# Shaping a nanobody against ribosomal protein bS16

The target is bS16, a protein of the small bacterial ribosomal subunit: MVKLRLMRMGKTKQPTYRVVAADSRSPRNGRFIEIVGHYNPRTEPSEITIDNDKAVAWLQKGAQPTEVVEKLLKISGAWEQFTGAAS

The binder starts as this 120-residue nanobody: EVQLAESGGGLVEPGGSLRLSCAASGRTSGIYAYGWGRQAPGKQRELVATIYIQGNIVYVDSVKGRFTISRDNAKNTVYLQMNSLKPEDTAVYYCNAYYMLHILDMLDSWGQGTQVTVSS

Backbone model:
């Protein structure tokens, strides 16, 4: 099963994240399949960049986003694009 | 808090056009999408069109090809161009904005509405 999840980057106490597609059985800090976006919570407002086409393609294949990634996808518009296509 | 002001509604004949405007003011930081909804007499409010800051646009099927949402970043203004209007488009049209304080706090705000009436 593929998950869309955060991968922590950045310095100690200065986190930034990649949004990645990864096998759910892979170690959290291990390999991932593809980067689909970036999230920097340290800016105000938070910096969120999602490749919506990649994200929708993974969702259509049955990838499961974590709760936080689902919110990022709602903000980018990928979630509405996915649910609108599925009707 | 964000404040939304709609304008451009009115009475128009079937087949006519109107352009709605929505000016956003106040705290506009963190807005990630704007949209339009409408409420016809005796019906529930429905979303009509959404434009995301990242670029993608979604319409409800009943207005595809007739309505166009757009925005002007410099003016913090969102538009709804409505062409080929039909009597069933008669409704109060509301602007909305979706914004975040942090990723966990997604909020929306709605304007007060502008009446669109399509009648002979």
């Amino acid at each position: 099963m593929v998950k869309l999840r955060l991968m922590r980057m950045g310095k100690t106490k200065q986190p930034t994240y990649r949004v990645v597609a990864a096998d759910s059985r892979s170690p959290r800090n291990g390999r991932f399949i593809e980067i689909v976006g970036h999230y920097n919570p340290r800016t105000e407002p938070s910096e969120i960049t999602i490749d919506n086409d990649k994200a929708v393609a993974w969702l259509q294949k049955g990838a499961q986003p974590t709760e936080v990634v689902e919110k990022l996808l709602k903000i980018s518009g990928a979630w509405e694009q996915f649910t609108g296509a599925a009707s | 808090e964000v404040q939304l002001a709609e304008s451009g509604g009115g009475l128009v004949e079937p087949g006519g056009s109107l352009r709605l405007s929505c000016a956003a003011s106040g705290r506009t930081s963190g807005i990630y999408a704007y949209g339009w909804g409408r409420q016809a007499p005796g019906k529930q409010r429905e979303l009509v069109a959404t434009i995301y800051i990242q670029g993608n646009i979604v319409y409800v099927d009943s207005v595809k090809g007739r309505f166009t949402i757009s925005r002007d970043n410099a003016k913090n203004t969102v538009y709804l161009q409505m062409n080929s209007l039909k009597p069933e488009d008669t409704a109060v049209y509301y602007c909305n904005a979706y914004y975040m304080l942090h990723i966990l706090d997604m909020l929306d705000s709605w304007g007060q509405g502008t009446q669109v009436t399509v009648s002979s």

Residues are numbered sequentially along each chain, without an antibody numbering scheme. All structures and binding effects described here are computed, and none is measured.

The site is largely helical, with an adjoining strand and loops. The binder's CDR1 places Y32 against target I75, while CDR3 brings M100, L104 and M106 to the patch formed by target I48, K71 and I75. CDR2 supplies hydrogen bonds: Y52 to target E80, Q54 to target N52 and the I50 backbone, and N56 to target N52 and the G77 backbone. Binder V58 rests against target E80.

## Trial 1: G30Y/Y52Q/I103F/M106W

Binder G30 grazes target P45, Y52 lies over target S76, G77 and E80, I103 has no steady partner, and M106 covers target K71 and I75.

The G30Y/Y52Q/I103F/M106W variant seems, by prediction, to bind far less strongly than the starting design. No reliable pose emerges. Losing the tyrosine ring at 52 or crowding position 106 with tryptophan could be responsible.

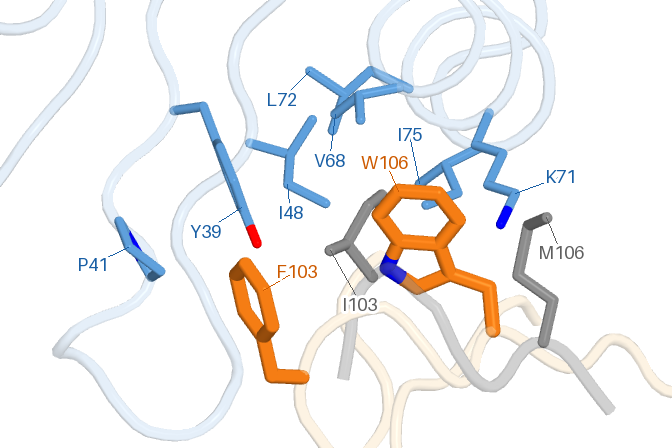
M106W and I103F near target Y39, K71, L72 and I75, with old side chains gray, new ones orange and target residues blue. Each close-up shows one of several predicted models, with close polar atoms joined by dashes; the description keeps to bonds found in a majority of the models.

## Trial 2: Q54F/L104K

Binder Q54 hydrogen-bonds to target I50 and N52 and touches S76. Binder L104 leans on target K71.

With Q54F/L104K in place, the binder is predicted to bind more loosely. F54 still touches target S76, but its ring cannot make glutamine's hydrogen bonds. K104 loses target K71, plausibly through charge repulsion. New contacts from binder L101 to target E44 and S46 apparently do not compensate.

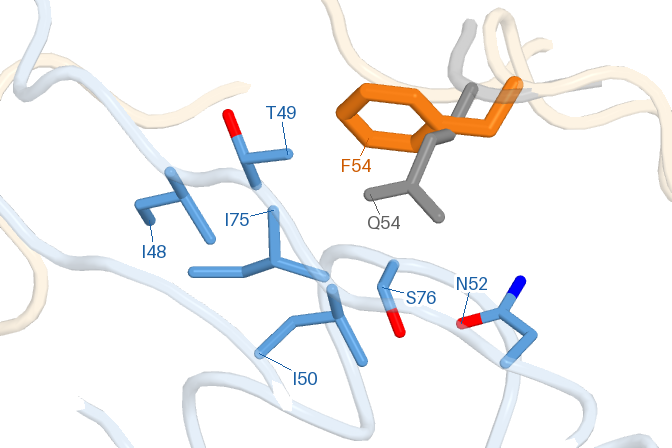
Q54F beside target I50, N52 and S76.

## Trial 3: I57T/L104Y

Binder I57, in CDR2, makes no lasting contact, while L104 meets target K71.

The I57T/L104Y mutant should bind about as well as the best design so far. T57 stays clear of the target, and Y104 takes over the K71 contact, since a ring can also lie along lysine's hydrocarbon stem. Binder N56 switches its backbone partner from target G77 to S76, and L101 and H102 reach target S46 and E44, without evident gain. The starting design stays.

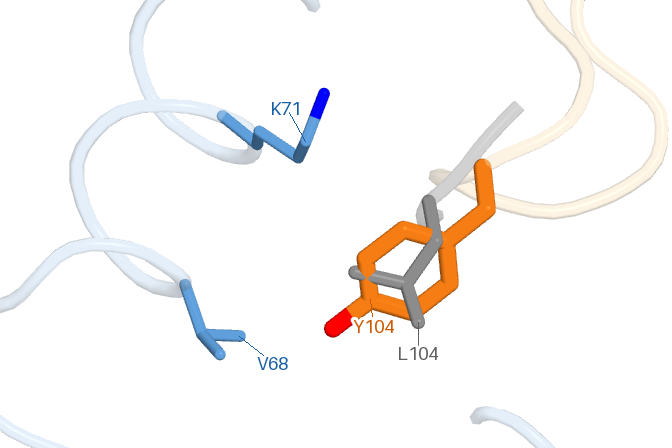
L104Y with target V68 and K71.

## Trial 4: G30R/Q54T/N56R/L104T

These mutations replace binder G30 near target P45, L104 against target K71, and Q54 and N56, which both hydrogen-bond to target N52.

The predicted effect is a far looser hold, with no dependable pose. Shortening residue 54 while lengthening 56 may dismantle CDR2's hydrogen bonds, which depend on precise reach.

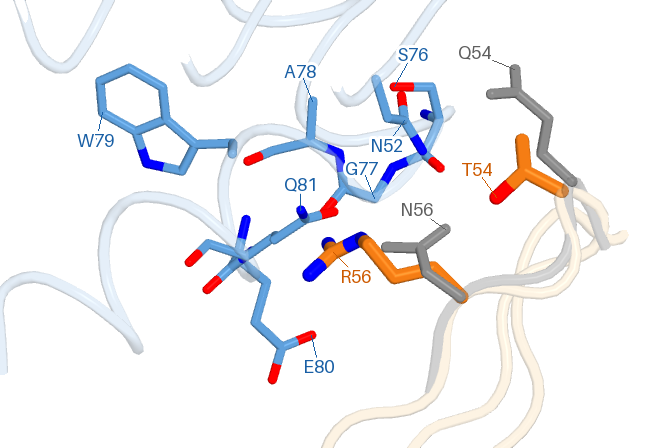
N56R and Q54T, overlaid on the earlier design's pose, near target N52, S76 and G77.

## Trial 5: S29Y/G30R/Y32R/H102F

In CDR1, S29 and G30 brush target P45, and Y32 touches target I75. In CDR3, H102 just reaches target E44.

The modelled S29Y/G30R/Y32R/H102F variant seems to bind about as strongly as the best design so far. Y29 settles against target P45, R30 forms a salt bridge with E44, and R32 keeps the I75 contact. However, F102 has no steady partner, and binder M100 and L104 lose target I48 and K71. Gains and losses may cancel, and nothing is carried forward.

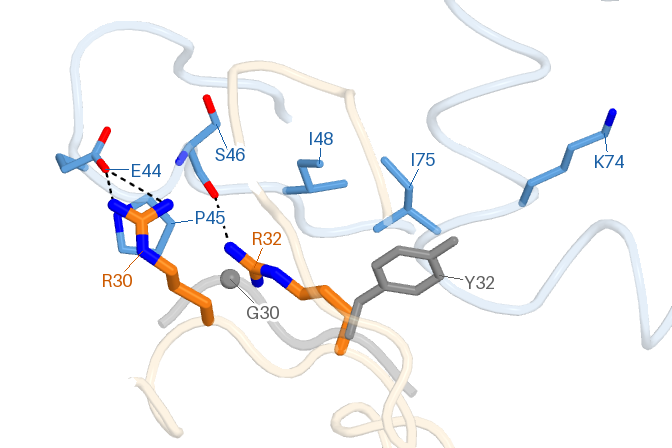
Y32R and G30R near target E44, P45 and I75.

## Trial 6: G30K/N56K

Lysines replace binder G30, beside target P45, and N56, which hydrogen-bonds to target N52 and G77.

With G30K/N56K installed, the binder is expected to bind far more loosely, and it cannot be placed with confidence. Trial 5 tolerated a positive charge at 30, so N56K is the likelier cause. Lysine is longer than asparagine, and its side chain cannot accept a hydrogen bond.

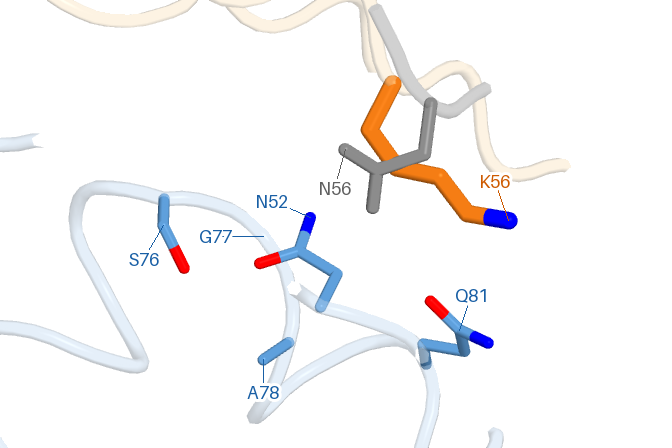
N56K near target N52, S76 and G77.

## Trial 7: Y32N/Y52D/Q54G/H102S

Smaller residues replace binder Y32 on target I75, Y52 on target S76, G77 and E80, Q54 at target I50 and N52, and H102 near target E44.

This mutant should bind far less avidly than the best design so far. The pose shifts. N32 hydrogen-bonds to target S46 and touches I48 and I75, but D52 and S102 only skim the target, G54 disengages, and N56 loses its hydrogen bonds. Stripping CDR2 of its contacts probably outweighs the gains.

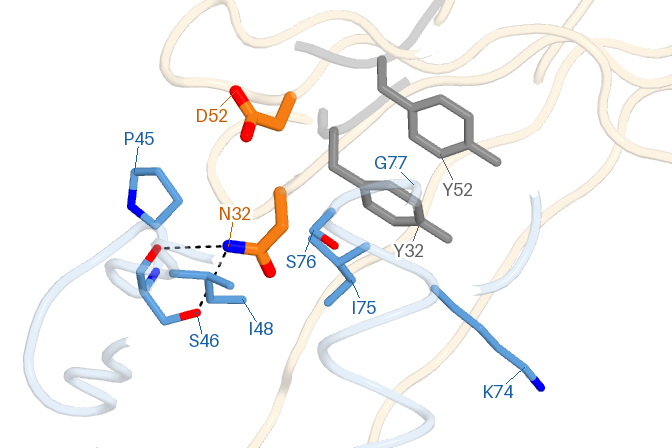
Y32N and Y52D near target S46, I48, I75 and S76.

## Trial 8: Y32F/Y52K/L101F/I103R

Binder Y32 touches target I75, and Y52 hydrogen-bonds to target E80. Neither L101 nor I103 has a steady partner.

The computed hold on the target is far looser, and no trustworthy pose is found. Lysine at 52 might pair with target E80, but it lacks tyrosine's flat surface. R103 also brings positive charge toward a region containing target K71. Either could matter.

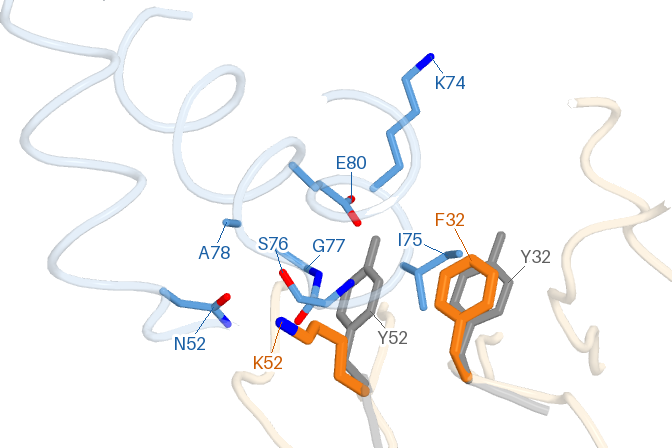
Y52K and Y32F, overlaid on the earlier design's pose, near target I75, S76 and E80.

## Trial 9: T50N/L104K

Binder T50, in CDR2, lightly touches target E80, and L104 rests on target K71.

The T50N/L104K variant is predicted to bind about as strongly as the best design so far, which is retained. N50 contacts and hydrogen-bonds to target E80. K104 again loses K71, while binder L101 engages target E44, P45 and S46. This points to Q54F as the main cost in trial 2, although T50N could be masking a penalty from L104K.

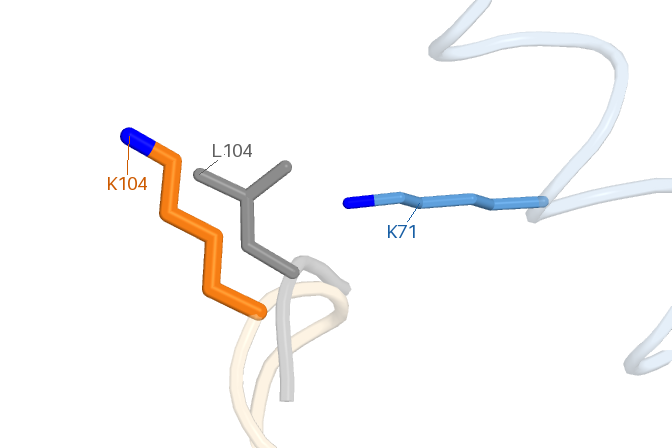
L104K with target K71.

## Trial 10: V58L/Y98K

Binder V58 sits against target E80. Y98, in CDR3, has no lasting target contact.

Once V58L/Y98K is adopted, the binder is predicted to bind more tightly, making this the best design so far. The longer L58 spans target E80 and Q81, whereas K98 stays out of contact. Binder N56 loses target G77, and Y52 no longer lies against E80. Leucine's added reach is the visible explanation, but an indirect contribution from K98 cannot be excluded.

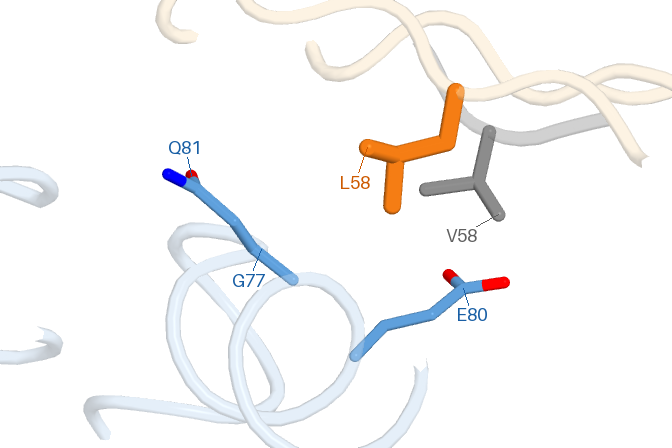
V58L with target G77, E80 and Q81.

## Trial 11: G30R/L104Y

In the V58L/Y98K design, G30 still grazes target P45, and L104 touches target K71.

The G30R/L104Y mutant should bind much as the best design so far does, and it is set aside. R30 pairs with target E44, Y104 keeps K71, and binder Y52 and N56 regain contacts with target E80 and G77. The salt bridge may add little because both charges are already well solvated when apart.

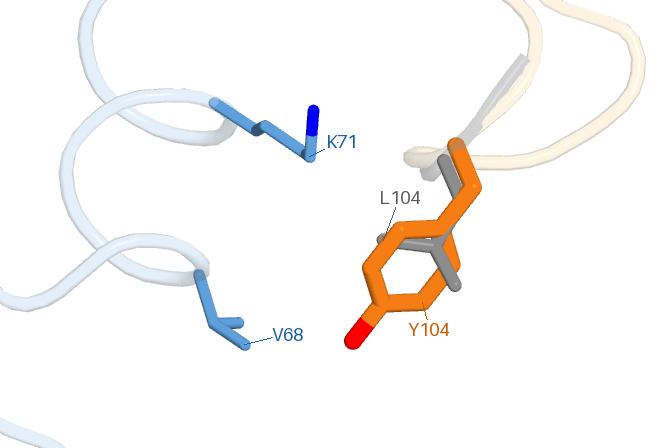
L104Y beside target V68 and K71.

## Trial 12: G30R/I57T/H102S/L104Y

The mutations at G30, near target P45, and L104, on target K71, return alongside changes to binder I57 and H102, which now both lack steady partners.

The predicted hold is tighter, and all four mutations join the best design so far. R30 and Y104 behave as in trial 11, T57 and S102 make no lasting contact, and binder Q54 and N56 lose their hydrogen bonds to target N52. The contacts do not explain the improvement. Comparison with trial 11 implicates I57T, H102S or both, perhaps through loop shape.

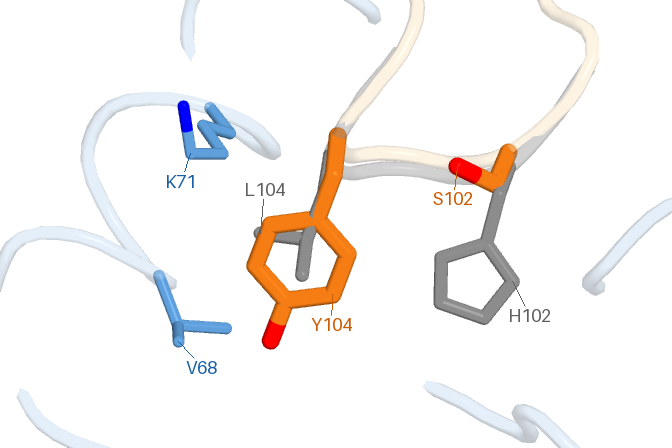
L104Y and H102S, with target V68 and K71.

## Trial 13: R30M/N56H/L58V/Y104R

Binder R30 pairs with target E44, N56 now hydrogen-bonds to the target S76 backbone, L58 spans target E80 and Q81, and Y104 meets target K71.

In the model, this variant seems to bind far less strongly than the best design so far. M30 touches target E44 and P45 without a salt bridge, H56 makes only glancing contacts, and V58 falls short of Q81. R104 puts a positive charge close to target K71. Each change could contribute.

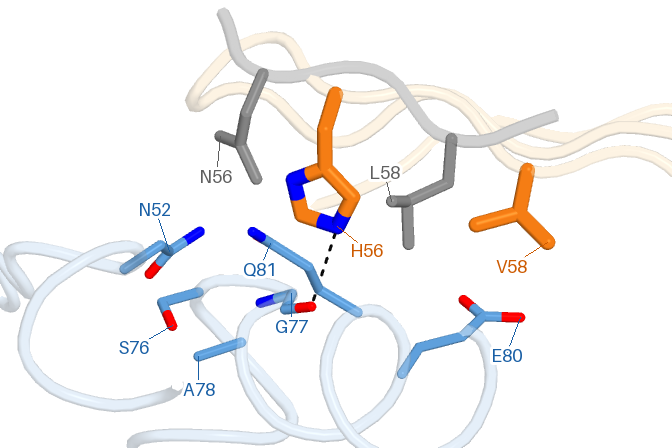
N56H and L58V near target N52, S76, E80 and Q81.

## Trial 14: T57I/K98G/M106L/L107P

Of these binder residues, only M106 steadily touches the target, at K71 and I75.

With T57I/K98G/M106L/L107P in place, the binder is expected to bind far more loosely, and its pose is uncertain. Branched leucine may fit less well than flexible methionine. Alternatively, glycine and proline may disturb CDR3 by loosening one end and constraining the other.

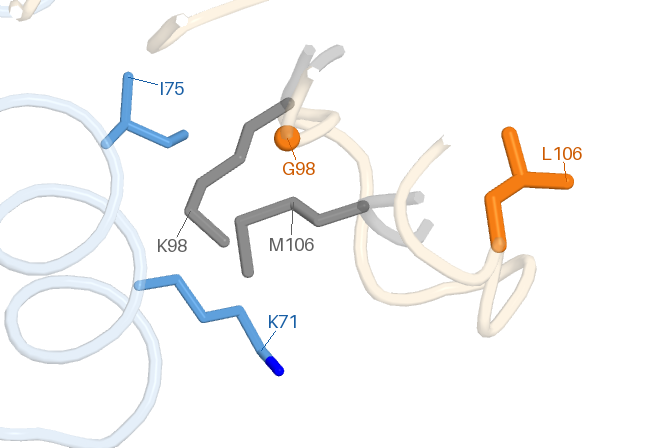
M106L and K98G, overlaid on the earlier design's pose, with target K71 and I75.

## Trial 15: R30Q/Y32G/N56V/L58I

All four binder residues contact the target: R30 at E44, Y32 at I75, N56 at S76, and L58 at E80 and Q81.

The mutant should bind far less avidly than the best design so far, and no convincing pose appears. Glutamine lacks arginine's charge, glycine has no side chain, and valine cannot reproduce asparagine's hydrogen bond. These losses probably add up, leaving the effect of L58I unknown.

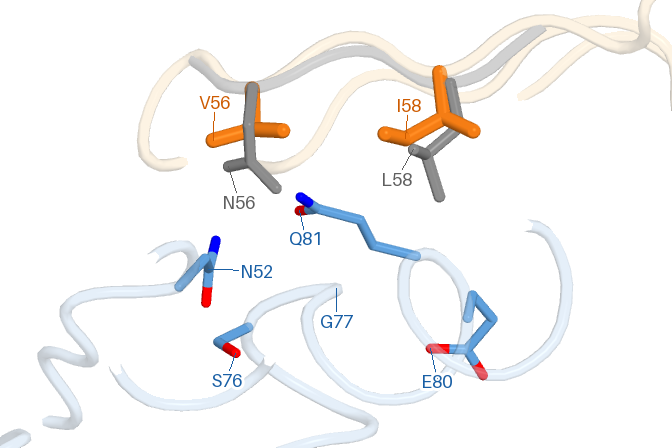
L58I and N56V, overlaid on the earlier design's pose, near target S76, E80 and Q81.

## Trial 16: Y52Q/M100F

Binder Y52 lies over target S76 and G77, while M100 lightly touches target P45, S46, I48 and I75.

The predicted hold is far looser, so neither mutation is kept. F100 settles against target I48 and I75, and Q52 touches G77 and hydrogen-bonds to E80. Yet Q52 loses target S76, binder Q54 and N56 lose their hydrogen bonds to the target backbone, and L58 loses Q81. The tyrosine ring may help seat all of CDR2, though the bulkier F100 could also displace it.

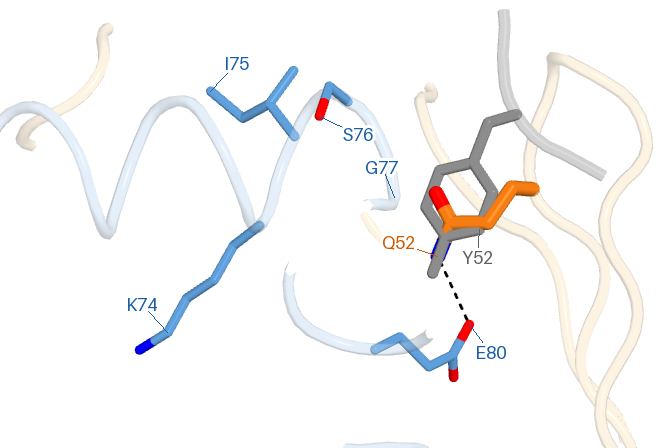
Y52Q near target S76, G77 and E80.

## What the predictions favor

The best design overall comes from trial 12 and carries G30R/I57T/V58L/Y98K/H102S/L104Y: EVQLAESGGGLVEPGGSLRLSCAASGRTSRIYAYGWGRQAPGKQRELVATIYIQGNTLYVDSVKGRFTISRDNAKNTVYLQMNSLKPEDTAVYYCNAKYMLSIYDMLDSWGQGTQVTVSS

It is predicted to bind more strongly than the starting design, and its modelled interface is moderately confident.

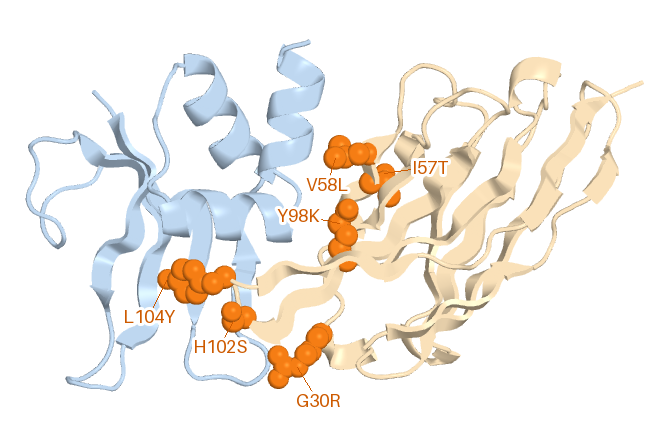
The final complex, with the target pale blue, the binder pale orange and the side chains that differ from the start shown as orange spheres.

The predictions favor nonpolar cover around target I75. Binder Y32 and M106 touch that residue, and the unmutated I103 now lies against target Y39, L72 and I75. Beside target K71, position 104 keeps contact as leucine or tyrosine, whereas lysine disengages and arginine brings like charges together. Arginine at binder position 30 complements target E44, although that salt bridge brings no clear gain without further mutations.

In CDR2, the predictions favor tyrosine at 52 over target S76 and G77, the amides Q54 and N56 bonding to the target backbone at I50 and S76, and leucine at 58 reaching target E80 and Q81. Small polar residues at 57 and 102 accompany a predicted gain without touching the target steadily.

The changes to avoid are replacements of binder Y52, Q54, N56 or M106. Every variant containing one is predicted to bind less well, though each also carries other mutations, so no single position is shown to be indispensable.